Designing a nanobody against 7,8-dihydroneopterin aldolase

Target, 7,8-dihydroneopterin aldolase from the FCB group: MKSYILLENLTFYANHGVFQQETIVGNLYTVNLKLEIDLEKPSRTDNLEDTVSYAEIYEQVKKEMMIPSKLLEHVAGRIIRNLKSNFPLVETVEIKVSKRNPPMGGQLDCASVVLIG

Starting nanobody (both chains are numbered sequentially): QLQLVETGGGLVKPGGSLRLSCVVSGFSDGVIADAWVRQAPGKELEWVSDIEYQFGVIYYADSVKGRFTISTDNAKNTLYLQMSSLKPEDTAVYYCARIVLENGEPNIYWGQGTQVTVSS

In silico complex, binder last:
């Protein structure tokens, strides 16, 4: 059985980037996660210990999002490392971090990075 | 239309306490989170605390953990920040903010801010 947990549209206000406007004003960011985890056992046992807590995952993502980084790739990498360290049941993390309307003008709705690890 | 109004700021001595209130009026659908954010003179915005409603997760900045408590009173549509053991470093304009999902996109609405001054 291949199984995944999806956390969609986790929204944060944060101060990532290198431009002064980004670091002072901040921006809204959206995180989407696809976590590869074997869900066969909890699908039969209904035991909370056999899976991962969505609220605990959100809390760790929020911790990392609240630490400023110059690059979206850097914060996304921190999140992957954090989640794999704190949730050993998670085999692979696919993360998409999206930044709304970057300060380079209004010609781009969002910029996103996707990491898998 | 959506309006946030902060009250409760003022001058307080180090070690003192204040409770900030943020009354939210107007229509709010798709509320993701309510937050307190502060800005000291010449400094960047600091996200102090928030309540996220999808999973019920509360955040506190390390600088305020154990001293500040965020809460809500849904009947009064009011967000609170109870501040205790106040330090001169807590001097800032404090803003409340509401993050809402509008047409699939997150937007943030700000109050006008209330001044907190911690000084001898």
């Amino acid at each position: 059985m291949k199984s995944y947990i999806l956390l969609e549209n986790l929204t944060f206000y944060a101060n990532h980037g290198v431009f002064q406007q980004e670091t002072i004003v901040g921006n809204l960011y959206t995180v989407n996660l696809k976590l590869e985890i074997d869900l066969e056992k909890p699908s039969r046992t209904d035991n909370l210990e056999d899976t991962v807590s969505y609220a605990e995952i959100y809390e760790q993502v929020k911790k990392e999002m609240m630490i400023p980084s110059k690059l979206l790739e850097h914060v996304a990498g921190r999140i992957i490392r954090n989640l794999k360290s704190n949730f050993p049941l998670v085999e692979t993390v696919e993360i998409k971090v999206s930044k709304r309307n970057p300060p380079m003008g209004g010609q781009l709705d969002c910029a996103s990075v996707v990491l898998i690890g | 239309q959506l309006q946030l109004v902060e009250t409760g700021g003022g001058l307080v001595k180090p070690g003192g306490s204040l409770r900030l209130s943020c009354v939210v009026s107007g229509f709010s659908d798709g509320v993701i989170a309510d937050a307190w954010v502060r800005q000291a003179p010449g400094k960047e915005l600091e996200w102090v605390s928030d309540i996220e409603y999808q999973f019920g997760v509360i955040y506190y900045a390390d600088s305020v953990k154990g001293r500040f408590t965020i809460s809500t009173d849904n009947a009064k549509n009011t967000l609170y920040l109870q501040m205790s053991s106040l330090k001169p470093e807590d001097t800032a304009v404090y803003y409340c903010a509401r993050i809402v999902l509008e047409n699939g996109e997150p937007n943030i609405y700000w109050g006008q801010g209330t001044q907190v001054t911690v000084s001898s």

All structures and effects here are computed rather than measured, and real binding may differ.

Q: Trial 1 makes V57Y and Y59Q in the binder's CDR2. What happens?

A: Predicted affinity falls sharply, so the starting design remains the baseline. V57 lies against the target's helical residues A55, Y58 and E59, and Y59 against its K62 and M66. The variant cannot be placed reliably, so its contacts are unknown, and neither change can be singled out.

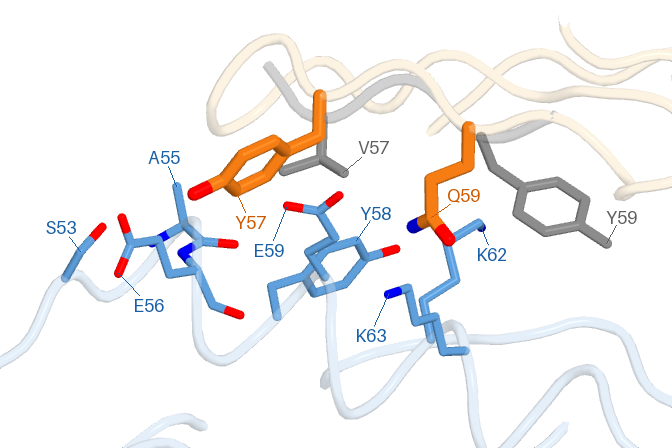
V57Y and Y59Q are overlaid on the baseline pose near target A55, Y58, E59 and K62, with old side chains gray, new ones orange and target residues blue. These views use one predicted model apiece and draw its polar contacts as dashes; the description keeps to bonds found in a majority of the models.

Q: What does L101Q, in CDR3, do in trial 2?

A: It is predicted to diminish binding greatly and is dropped. L101 has no consistent contact with the target, and the variant's placement is uncertain, so contacts do not explain the loss.

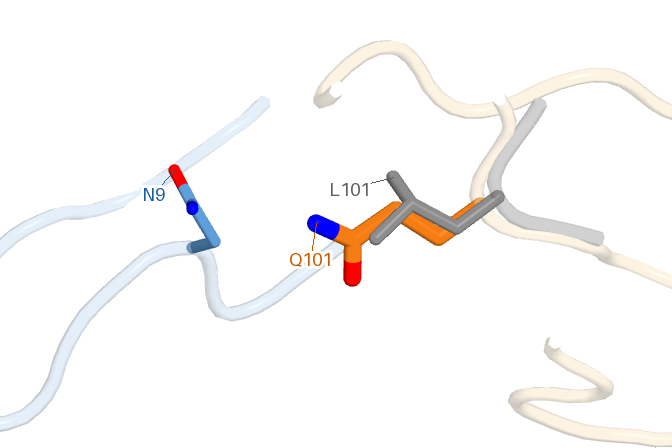
L101Q is overlaid on the baseline pose beside target N9.

Q: Trial 3 shortens a CDR3 side chain with I99V. How does it fare?

A: The predicted effect is strongly negative, and I99 stays. Isoleucine only grazes target T11 and L28, and the variant has no dependable bound structure. The lost methyl group may help support the loop, but that is conjecture.

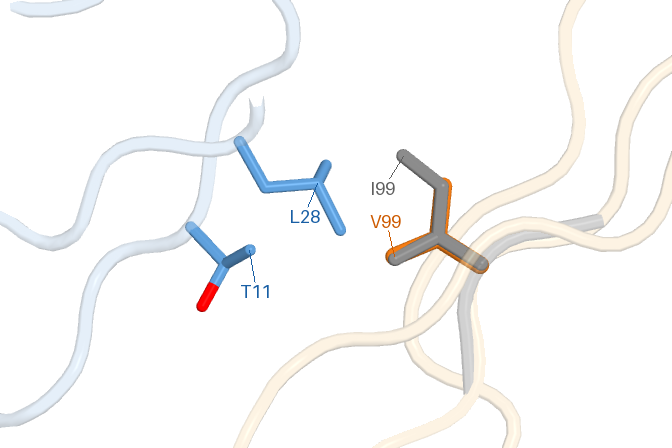
I99V is overlaid on the baseline pose near target T11 and L28.

Q: Trial 4 pairs V57L in CDR2 with I108F in CDR3. What follows?

A: Predicted affinity falls steeply, and both are discarded. V57 rests on target A55, Y58 and E59, and I108 on target Y13 and L28. One or both larger side chains may fit poorly, though the variant cannot be positioned well enough to tell.

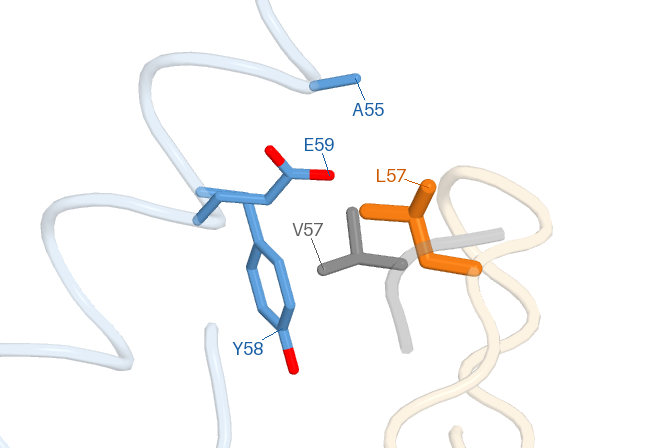
V57L is shown with target A55, Y58 and E59.

Q: How does trial 5 turn out, with A33L in CDR1 and E105D in CDR3?

A: Predicted affinity rises, and this design becomes the baseline. A33 has no regular partner, whereas L33 brushes target T11, Y58 and K62. E105 only skims target R100, but the shorter D105 forms a salt bridge with it.

Elsewhere, binder L45 gains a backbone hydrogen bond with target I24, and I99 and L101 settle against target L28 and N9, respectively. Binder F55 leaves target L7, while P106 and N107 lose their hydrogen bonds to target R100. Either change could be behind the improvement.

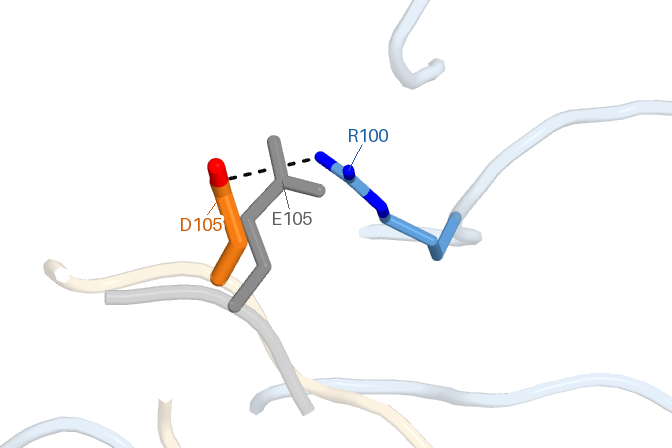
E105D is shown with target R100.

Q: Trial 6 introduces L101R in CDR3. What is the effect?

A: The change is predicted to boost binding and joins the baseline. Leucine simply leans on target N9. Arginine keeps that contact and adds hydrogen bonds to the target's N9 backbone and T11, while binder P106 and N107 regain theirs to target R100. A long hydrogen bond donor seems to suit this polar patch.

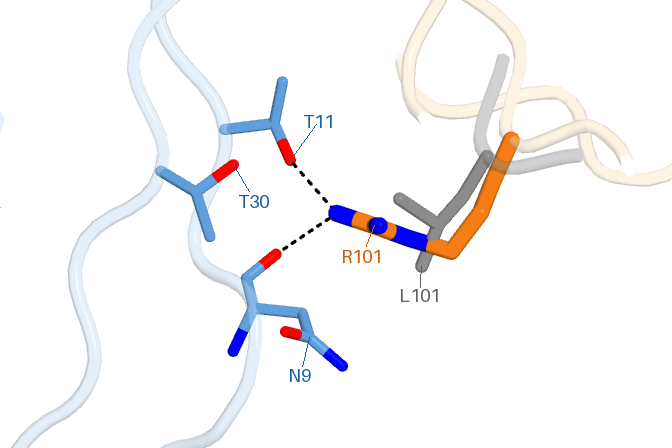
L101R appears with target N9, T11 and T30.

Q: What comes of Y59L in CDR2 together with R101G in CDR3, in trial 7?

A: Predicted affinity falls a long way, and neither is kept. L59 touches target E59 and K62 but lacks the tyrosine's contact with target M66. Glycine gives up all of the arginine's contacts. Binder W47 also trades target Y13 for K62, and both hydrogen bonds to target R100 disappear. Losses at both sites probably contribute.

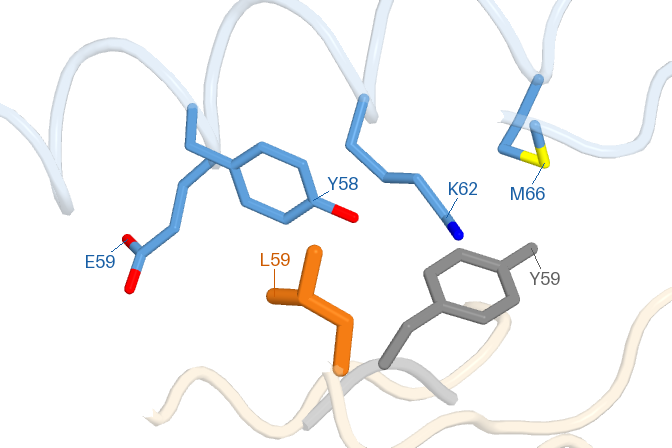
Y59L appears with target Y58, E59, K62 and M66.

Q: Trial 8 combines F55Y in CDR2 with R101L in CDR3. How does it compare?

A: The predicted effect is negative, so the baseline stands. Tyrosine covers the same target residues as phenylalanine: L10, Y54, A55 and Y58. Leucine still touches target N9, but the hydrogen bonds gained in trial 6 vanish. That reversal is the likelier cause, although F55Y is not tested separately.

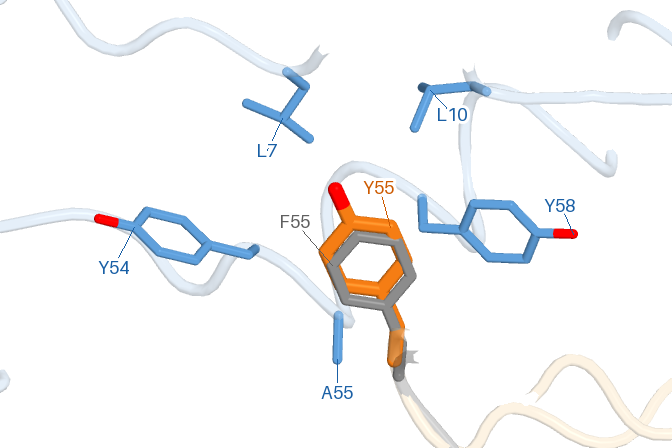
F55Y is drawn with target L7, L10, Y54, A55 and Y58.

Q: Trial 9 makes I32V in CDR1. What does it do?

A: The predicted effect is positive, and V32 enters the baseline. Both side chains sit against target T11, so the differences lie elsewhere. Binder R101 exchanges its hydrogen bond to the target's N9 backbone for one to T30, and binder P106 gains contact with target L28. The smaller valine may let CDR3 settle more favorably.

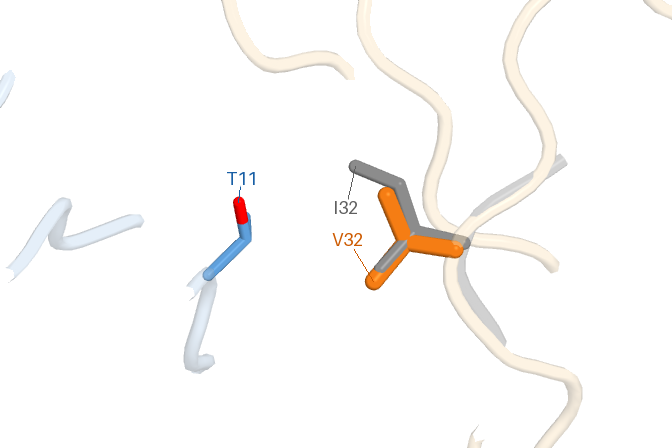
I32V is drawn beside target T11.

Q: What happens in trial 10, with E52N in CDR2 and G104D in CDR3?

A: Predicted affinity is essentially unchanged, and neither is adopted. N52 keeps the glutamate's contact with target Y58 and adds a hydrogen bond to it. D104 grazes target N9, where glycine has no stable contact. Binder R101 gains a hydrogen bond to that same N9, but V32 parts from target T11, so gains and losses may cancel.

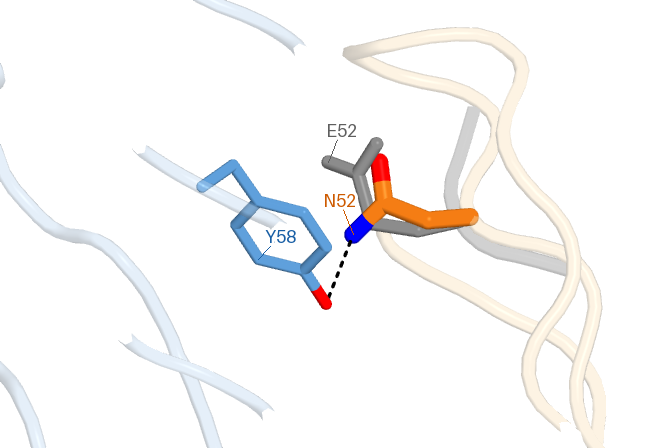
E52N is shown beside target Y58.

Q: Trial 11 makes the CDR2 change Y59Q alone. What is the result?

A: It is predicted to diminish binding severely, so Y59 stays. Glutamine keeps contact with target K62 but loses M66, and binder W47 shifts from target Y13 to K62. The same pattern accompanies leucine in trial 7, suggesting that the aromatic ring both covers the methionine and holds W47 in place.

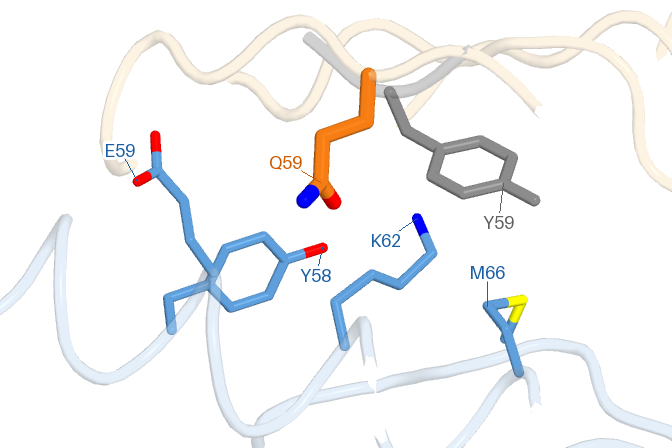
Y59Q is shown with target Y58, E59, K62 and M66.

Q: How does R101A, in CDR3, fare in trial 12?

A: Predicted affinity falls, and arginine is retained. Alanine loses the contact with target N9 and the hydrogen bonds to target T11 and T30. No other contacts change, which points to a direct contribution from the arginine side chain.

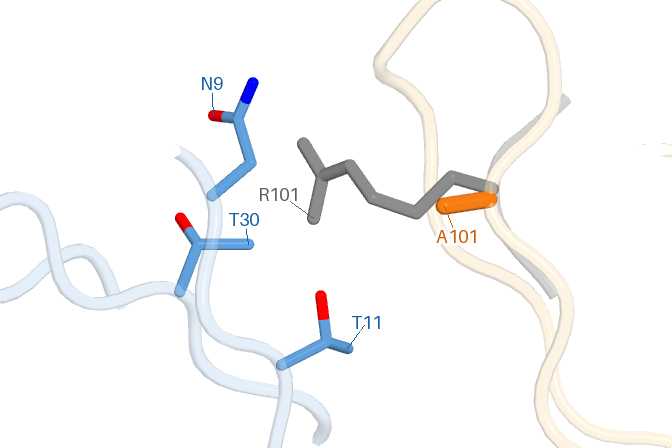
R101A appears with target N9, T11 and T30.

Q: Trial 13 puts F55V into CDR2. What follows?

A: The predicted effect is negative, and the change is dropped. Valine still meets target A55 and Y58 but misses L10 and Y54, which phenylalanine reaches. Binder V32 also loses target T11. This largely hydrophobic patch appears to need a side chain big enough to span it.

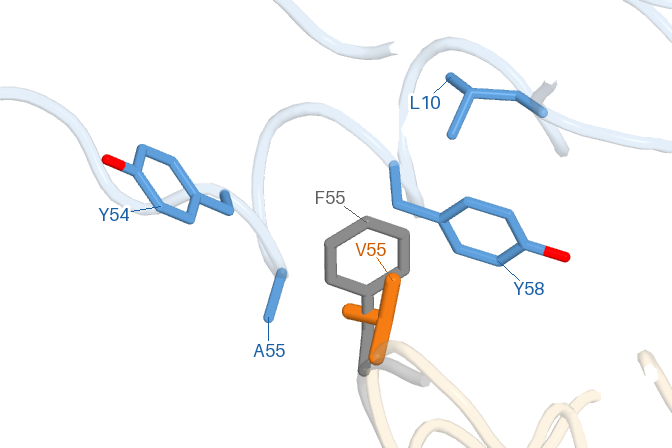
F55V appears with target L10, Y54, A55 and Y58.

Q: Trial 14 joins V31P in CDR1 with E52N in CDR2. How does the pair do?

A: It is predicted to diminish binding and is set aside. Neither valine nor proline at position 31 holds a target contact. N52 again adds a hydrogen bond to target Y58, but binder V32 loses target T11, and R101 its bond to target T30. Since E52N is part of a neutral pair in trial 10, proline may be distorting CDR1, though this is not isolated.

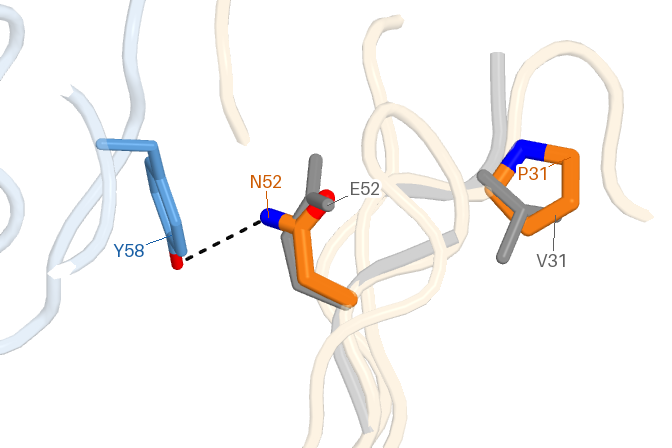
E52N and V31P are drawn with target Y58.

Q: What do V57I in CDR2 and I99L in CDR3 do in trial 15?

A: Predicted affinity stays about level, and the baseline is kept. I57 retains target Y58 and E59 but loses A55, while the side chain at binder position 99 moves from target L28 to T11 and F12. Binder R101 gains packing against target T11, and F55 loses target L10. The contacts seem to be redistributed without net benefit.

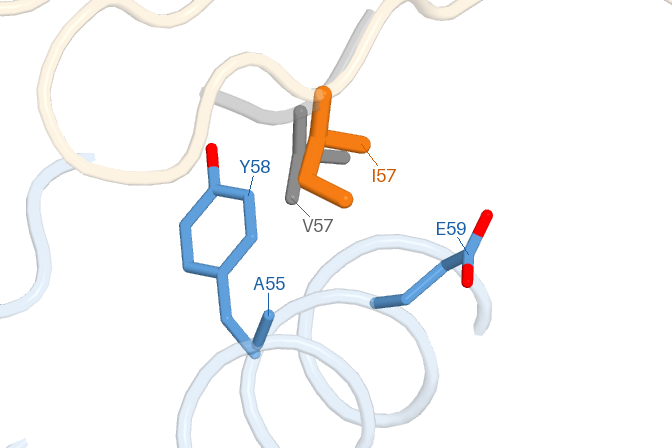
V57I is drawn with target A55, Y58 and E59.

Q: Trial 16 makes G104N in CDR3. What is its effect?

A: The predicted effect is roughly neutral, and glycine stays. Asparagine forms a hydrogen bond to target N9, which glycine does not engage. That bond may only repay the cost of displacing water or restricting the loop.

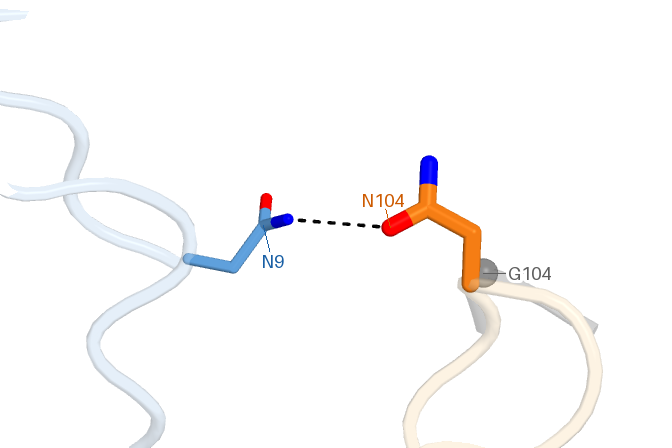
G104N is shown beside target N9.

The best design overall comes from trial 9. It carries I32V, A33L, L101R and E105D, has a confidently modelled interface, and is predicted to bind far better than the start.

Final sequence: QLQLVETGGGLVKPGGSLRLSCVVSGFSDGVVLDAWVRQAPGKELEWVSDIEYQFGVIYYADSVKGRFTISTDNAKNTLYLQMSSLKPEDTAVYYCARIVRENGDPNIYWGQGTQVTVSS

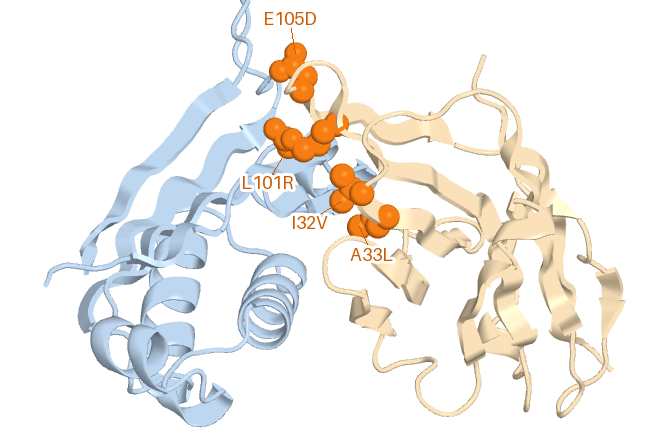
The whole final complex shows the target in pale blue and the binder in pale orange, with side chains that differ from the start as orange spheres.

Against the target's helical surface, the predictions favor aromatic side chains at binder positions 55 and 59, a compact hydrophobic one at 57, and D50 in a salt bridge with target K62. Binder W47, I108 and W110 gather around target Y13, though none is tested alone. Against the strands, they favor valine at 32 and arginine at 101, which hydrogen bonds to target T11 and T30. Binder L33 and D105 are favored as a pair, while P106 and N107 hydrogen bond to target R100.

The predictions argue against removing the ring at binder position 55 or 59, replacing R101 with a short or nonpolar residue, trimming I99 to valine, or enlarging 57 and 108 together. Designs with extra hydrogen bonds from 52 or 104 show no predicted gain.